# Designing a nanobody against a Leptospira PilZ domain-containing protein

Target, a PilZ domain-containing protein from Leptospira: MSGSPDKQPRSHRYHPGVYADYIIQIEFGLITLHAKIGNISETGICLILNGEDLNMTESVYGSVIEKKSGKRIEFEGDIIWVGEETIDDKIRFVYGLKFREPLILTESLVLINLSLQDP

Starting nanobody, numbered sequentially along the chain: QVQLQESGGGLEQAGDSLRLSCAASGLTSSIRQEGWFRQAPGKEREFVAYILTSNGSTYYTNSVKGRFTISRDNAKNTVYLQMNSLKPEDTAVYYCARGREWYKDPAEEYYDYWGQGTQVTVSS

A model of the two together, with the target as the first chain:
Amino acid sequence: MSGSPDKQPRSHRYHPGVYADYIIQIEFGLITLHAKIGNISETGICLILNGEDLNMTESVYGSVIEKKSGKRIEFEGDIIWVGEETIDDKIRFVYGLKFREPLILTESLVLINLSLQDP
Amino acid sequence: QVQLQESGGGLEQAGDSLRLSCAASGLTSSIRQEGWFRQAPGKEREFVAYILTSNGSTYYTNSVKGRFTISRDNAKNTVYLQMNSLKPEDTAVYYCARGREWYKDPAEEYYDYWGQGTQVTVSS
């Protein structure tokens, strides 16, 4: 699985359980939405939502928030793919975003990602 | 199970217009994008246009912008390609396609269902 937008595979690999200490807060007009991390890199993020709430033609503005510390990383990104998955008998909507500016990931996110790498 | 059938191809003169249709049957699954591709003699199949099922947004390859319009009739489950100001280089077999996932940068591997193709020939 590559993080590059022009190399997105048909099946996306995501790991929501290993990112359980993080939440995503998305600003959507006057409404705040929450999402889970499917995967994240310096160049993009896979968001997991319960509803198909994001407009594919608009920029997404939000924050990656570590629950314990409250540390947050703000991002702005563009949706480059959309799909859906059935998880625990519920439909989940999956969005691939490319960040407009690369993010500097927290140390814990870097360590999580290193633990997921295939040799 | 989805089946796609193109129609409307034919022989035209440069400068003429033609409308292609793509009717779908058996489709009840979540389709996020619908598009047209074309393959000219001796060339690889190339992207022409797509339309999003969610909001109707469209995207076109540069060589057809301003001349071709993709549109959708939801009631008939049919996608159209209006081709104006035809040029000899538009000569190709045109294929419609549908994808269950949407990808901003189109490629044929992102489409799950394909029609058989319809020939468009434009003479000078």

All structures and outcomes here are computed predictions, not laboratory measurements.

## The CDR3 loop

What happens when the binder's CDR3 takes the swap W102F? The mutant is predicted to destabilize the complex. W102 lies against target M56, I79, I80, W81 and V82, and its backbone hydrogen-bonds to that of V82. With phenylalanine, no reliable binding pose emerges, which suggests that the smaller ring cannot cover this hydrophobic patch. The starting design remains the current lead.

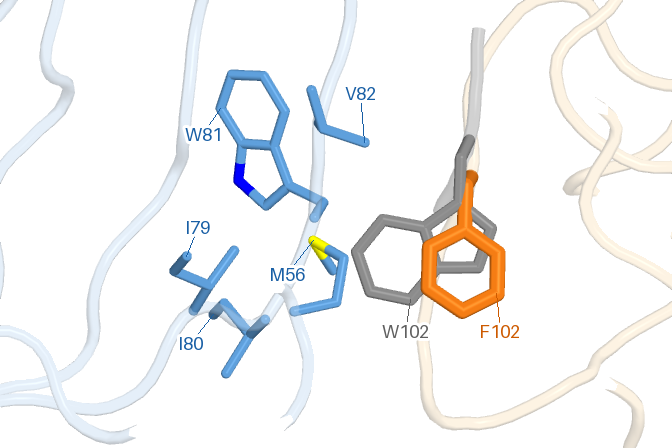
Binder swap W102F, with the old side chain in gray, the new one in orange, and target M56, I79, I80, W81 and V82 in blue. Throughout, dashed lines are the polar contacts of just the one model drawn; the description keeps to bonds found in a majority of the models.

How do K104L and Y110W fare together in the same loop? They are expected to hurt. Binder K104 rests on target I80 and pairs with its backbone, while the backbone of binder Y110 hydrogen-bonds to target R10. The mutant cannot be placed with confidence, and neither swap can be blamed alone.

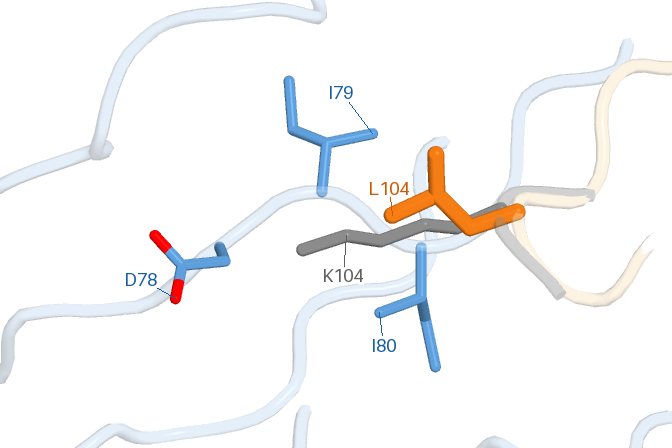
K104L overlaid on the earlier pose, near target D78, I79 and I80.

What about E101R with Y111F, also in CDR3? Predicted binding is essentially unchanged, so neither is kept. Binder E101 forms a salt bridge with target R10. In a shifted pose, R101 instead bridges to target E85, hydrogen-bonds to Y14 and leans on W81 and V82. Binder residue 111 trades a faint touch on target R10 for a backbone hydrogen bond to S4. Gains may offset losses, which include binder W102's contact with target M56.

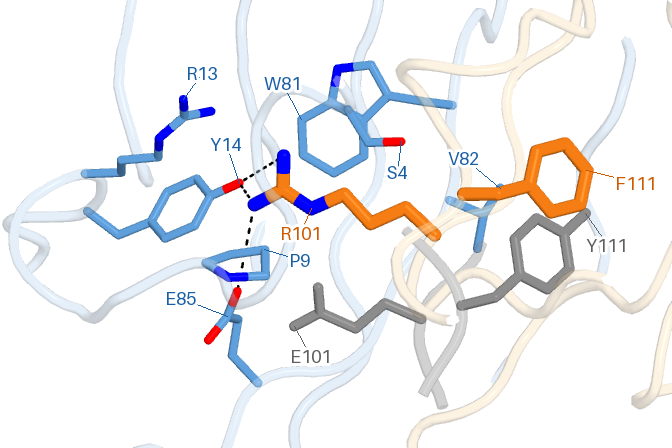
E101R and Y111F, with target residues including S4, Y14, W81, V82 and E85.

## CDR1 and CDR3

What follows from combining S30G in CDR1 with E101K and D105N in CDR3? This mutant is predicted to impair binding. Binder S30 only grazes target E84, binder D105 has no steady partner, and binder E101 pairs with target R10. The new pose is uncertain. Charge reversal at 101 is an incomplete explanation, since the mutant carrying arginine there holds level.

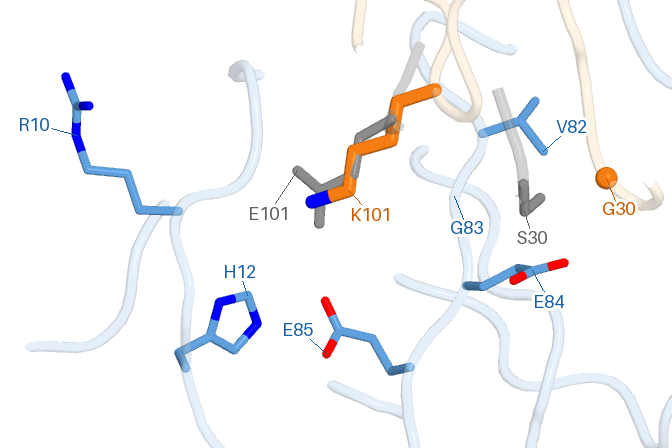
E101K and S30G near target R10, H12 and V82 through E85.

And if the only swap is S30R? It is predicted to improve binding, and the mutant becomes the current lead. Where serine hardly reaches target E84, the long, positive arginine forms a salt bridge with target E52. Matching this acidic patch probably accounts for the gain.

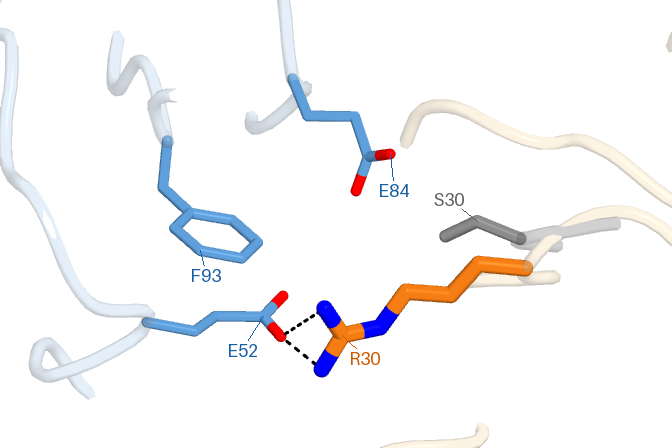
S30R beside target E52, E84 and F93.

How does the current lead respond to R32L in CDR1 plus D105N? The pair is predicted to destabilize the complex. Binder R32 forms salt bridges with target E52 and E84 and lies over V82 and G83, whereas binder D105 makes no lasting contact. The mutant has no dependable pose. Losing the arginine's charge is the likelier cause, though it is not tested alone.

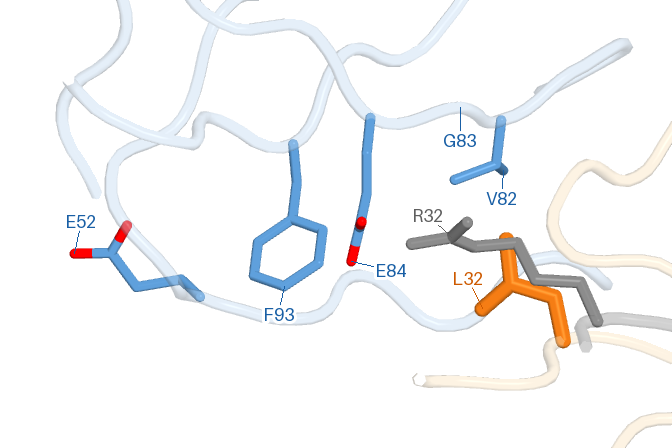
R32L among target E52, V82, G83, E84 and F93.

What do the CDR3 swaps W102L and Y110L do? They are expected to hurt badly. In the current lead, Y110 merely brushes target Q8 and R10, while binder W102 covers the hydrophobic patch around target W81. No clear pose remains, plausibly because leucine offers much less surface than tryptophan.

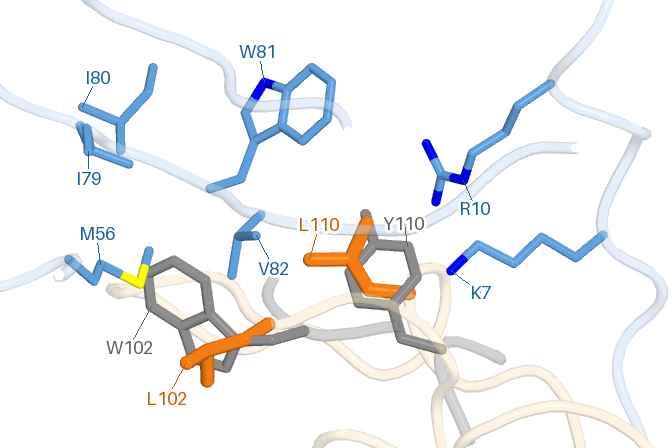
W102L and Y110L with target K7, R10, M56 and I79 through V82.

What if Q33A and E34A in CDR1 accompany E101K? Together they are predicted to impair binding. Neither CDR1 residue steadily touches the target, while binder E101 pairs with target R10 and sits near the like-charged E85. With the mutant's placement unresolved, a lost salt bridge and altered loop support both remain possible explanations.

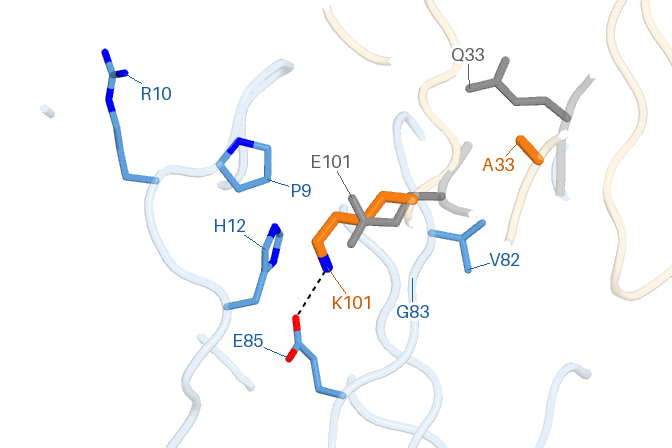
E101K and Q33A, with target residues including R10, H12, V82 and E85.

How does E109N behave as a lone CDR3 swap? It is expected to hurt. Binder E109 has only a glancing contact with target R10, and N109 has no steady one, although binder E101 gains packing against target G83. These contacts do not readily explain the result; weaker long-range attraction to target R10 is one possibility.

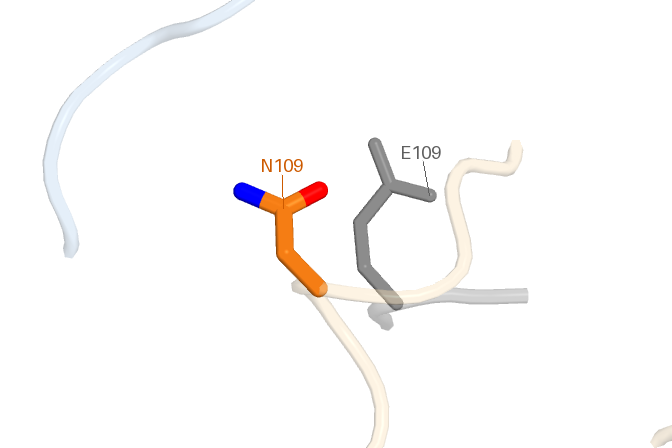
E109N, with no target residue close enough to be drawn.

## CDR2 and the other loops

What comes of pairing S54L in CDR2 with K104I in CDR3? The mutant is predicted to destabilize the complex severely. Binder S54 just skims target M56, and binder K104 packs and pairs backbones with target I80. No trustworthy pose is found afterward. Branched isoleucine might disturb that pairing, but the bulkier residue at 54 could also contribute.

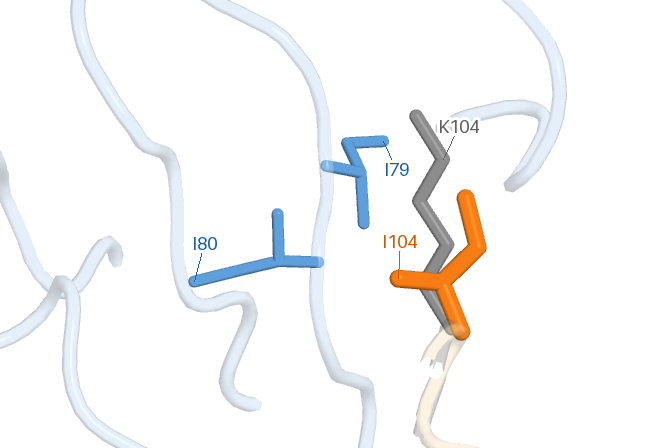
K104I overlaid on the earlier pose, beside target I79 and I80.

What does S54N do by itself? It is expected to make no real difference. Asparagine settles against target M56, which serine scarcely reaches, but the added contact apparently contributes little. The current lead keeps S54.

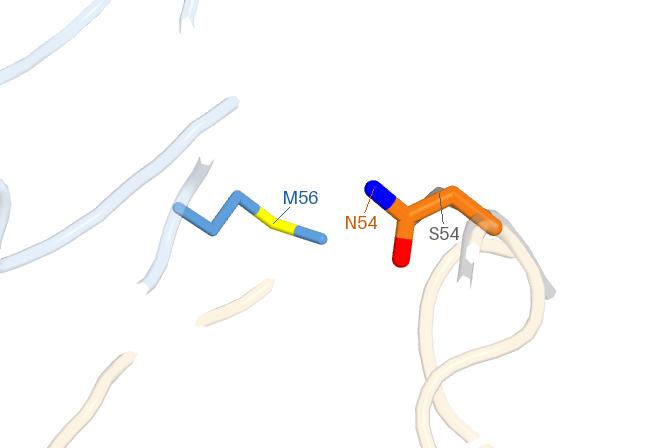
S54N next to target M56.

Where does R30S take the design when joined by N55D and S57T in CDR2? The combination is predicted to impair binding sharply. It removes binder R30's salt bridge with target E52 and alters two residues that lightly touch the target around T57. The resulting pose is unreliable. Undoing S30R probably explains part of the loss, with the CDR2 share unknown.

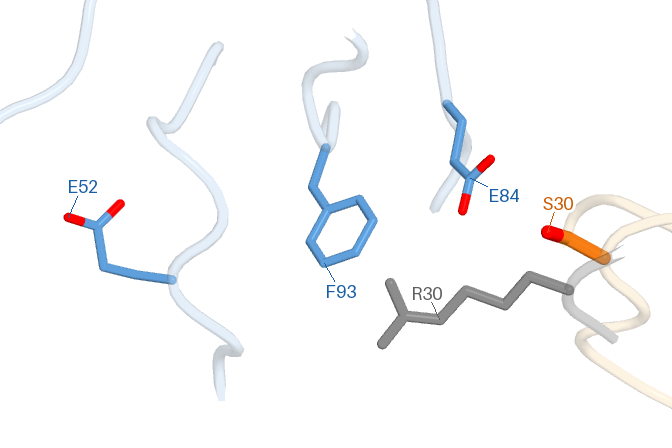
R30S facing target E52, E84 and F93.

## Around target I80 and W81

How does the single CDR3 swap W102V fare? It is expected to hurt greatly. The tryptophan spans target M56 and I79 through V82, and the valine mutant finds no convincing pose. As with phenylalanine and leucine, hydrophobic character seems insufficient without the broad indole ring.

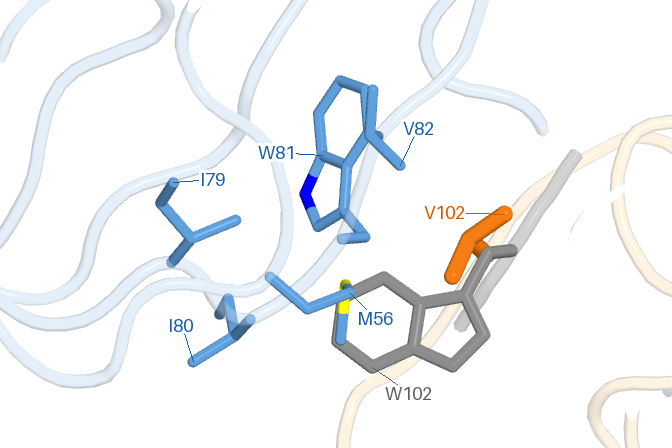
W102V against target M56 and I79 through V82.

What results from R30L and R32S in CDR1 with Y103F in CDR3? These swaps are predicted to destabilize the complex strongly. Both binder arginines pair with target E52, R32 also reaches target E84, and binder Y103 rests on target R10 and W81. The new contacts are uncertain, but removing both charges likely matters more than removing a hydroxyl.

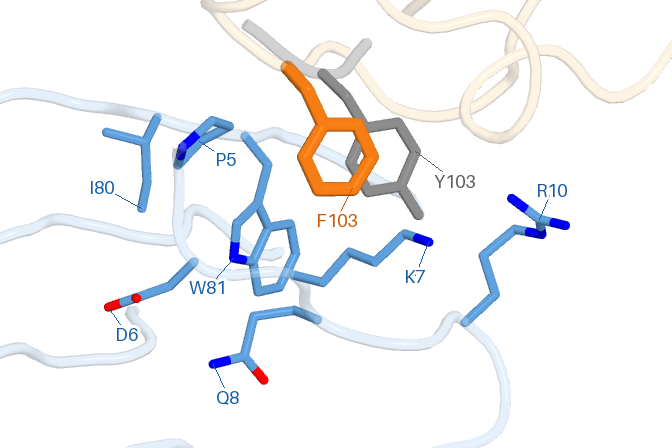
Y103F near target P5 through Q8, R10, I80 and W81.

What if W102V comes with K104W? The mutant is predicted to impair binding heavily. Both original residues pack against the target strand from I80 to V82 and hydrogen-bond to its backbone. No credible pose survives, suggesting that a tryptophan two positions along cannot replace binder W102.

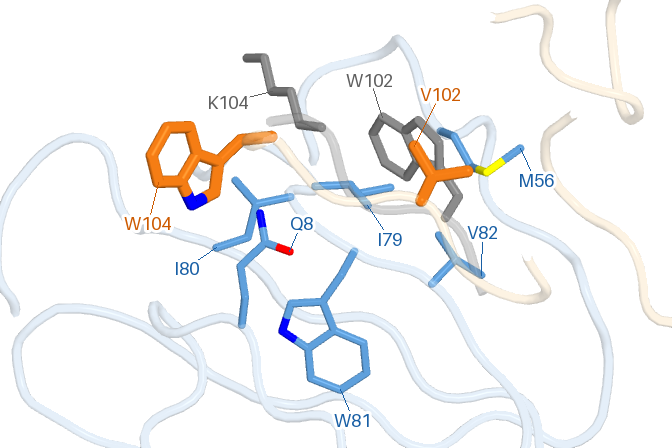
K104W and W102V overlaid on the earlier pose, with target Q8, M56 and I79 through V82.

What is the effect of Y103N alone? It is predicted to stabilize the complex and joins the current lead. The smaller asparagine keeps tyrosine's contact with target W81 but not with R10. The pose shifts: binder R30 and R32 switch from target E52 to D53, R30 gains target F93, and R32 leaves target G83. The benefit may come from this repositioning more than from asparagine's own contact.

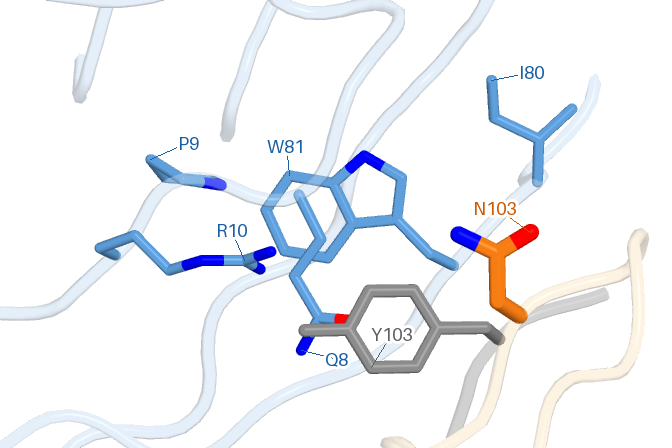
Y103N beside target Q8, P9, R10, I80 and W81.

## The target strand and its flanking loops

What happens with L52R in CDR2 plus E101Y and N103Y in CDR3? The trio is predicted to improve binding greatly, giving a new current lead. Binder E101 touches target G83 and hydrogen-bonds to Q8 and the E84 backbone. Y101 instead spreads across target W81, V82, G83, E85 and V94 and hydrogen-bonds to E85.

As the pose moves, the restored binder Y103 meets target P5 and W81, and binder R32 gains packing on target G83 and E84. Binder residue 52 stays peripheral, exchanging a light touch on target T57 for N55 and V82. Y101 looks like the main contributor, replacing an acid near target E85 with a broad ring, but no mutant isolates it.

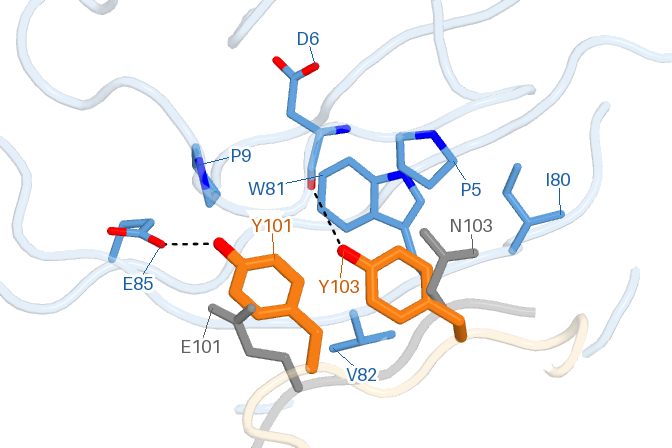
E101Y and N103Y, with target residues including P5, W81, V82 and E85.

How do S57K in CDR2 and Y110N in CDR3 fare? They are expected to help, and both are kept. Neither old residue has a steady partner in the current lead. After a shift in pose, binder K57 forms a salt bridge with target E58, binder N110 grazes target R10, and binder R52 hydrogen-bonds to the backbone of target N55. The new charge pair is a plausible cause, though the swaps are only tested together.

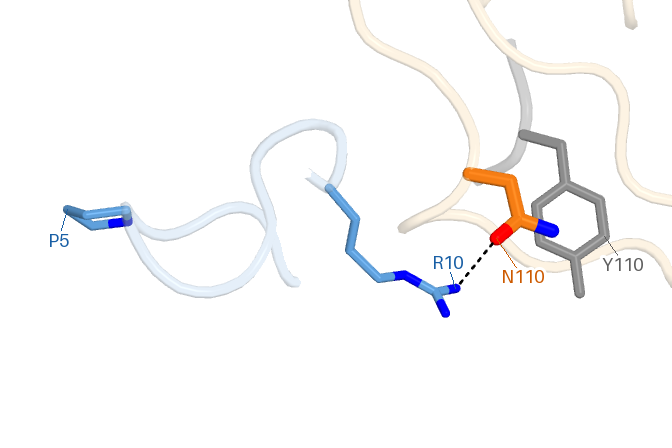
Y110N near target P5 and R10.

## What this target wants from a binder

The best design overall carries S30R, L52R, S57K, E101Y and Y110N. Together they are predicted to improve binding greatly over the start, with a confidently modelled interface.

Its sequence is: QVQLQESGGGLEQAGDSLRLSCAASGLTSRIRQEGWFRQAPGKEREFVAYIRTSNGKTYYTNSVKGRFTISRDNAKNTVYLQMNSLKPEDTAVYYCARGRYWYKDPAEENYDYWGQGTQVTVSS

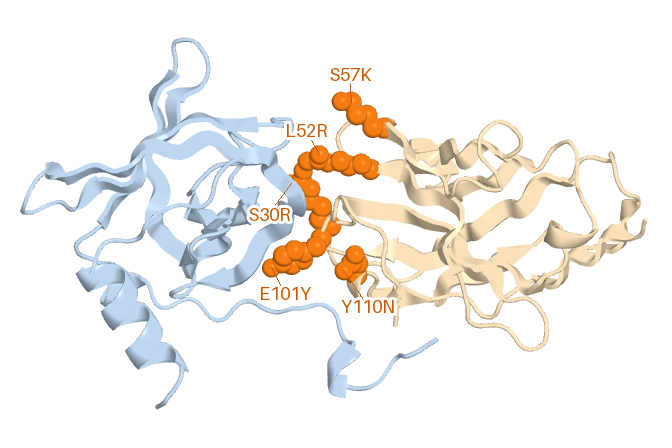
The final complex, with the target in pale blue, the binder in pale orange, and side chains that differ from the start as orange spheres.

The predictions favor a CDR3 that lies along the target strand, with binder W102 and K104 pairing backbones with target V82 and I80. Position 102 calls for tryptophan, and tyrosine at 101 appears to extend the packing while hydrogen-bonding to target E85. Binder position 103 is more flexible, since tyrosine and asparagine can each contact target W81.

Around this core, the predictions favor long, positive side chains facing target acids. In the final model, binder R30 meets target E52, binder R32 meets target E84, and binder K57 meets target E58, while binder R52 reaches the backbone of target N55.

They argue most directly against shrinking binder W102, and also against E109N despite its sparse contacts. Removing the CDR1 arginines, putting hydrophobic residues at 104 and placing lysine at 101 also look unfavorable, although that evidence comes from mutants with several swaps.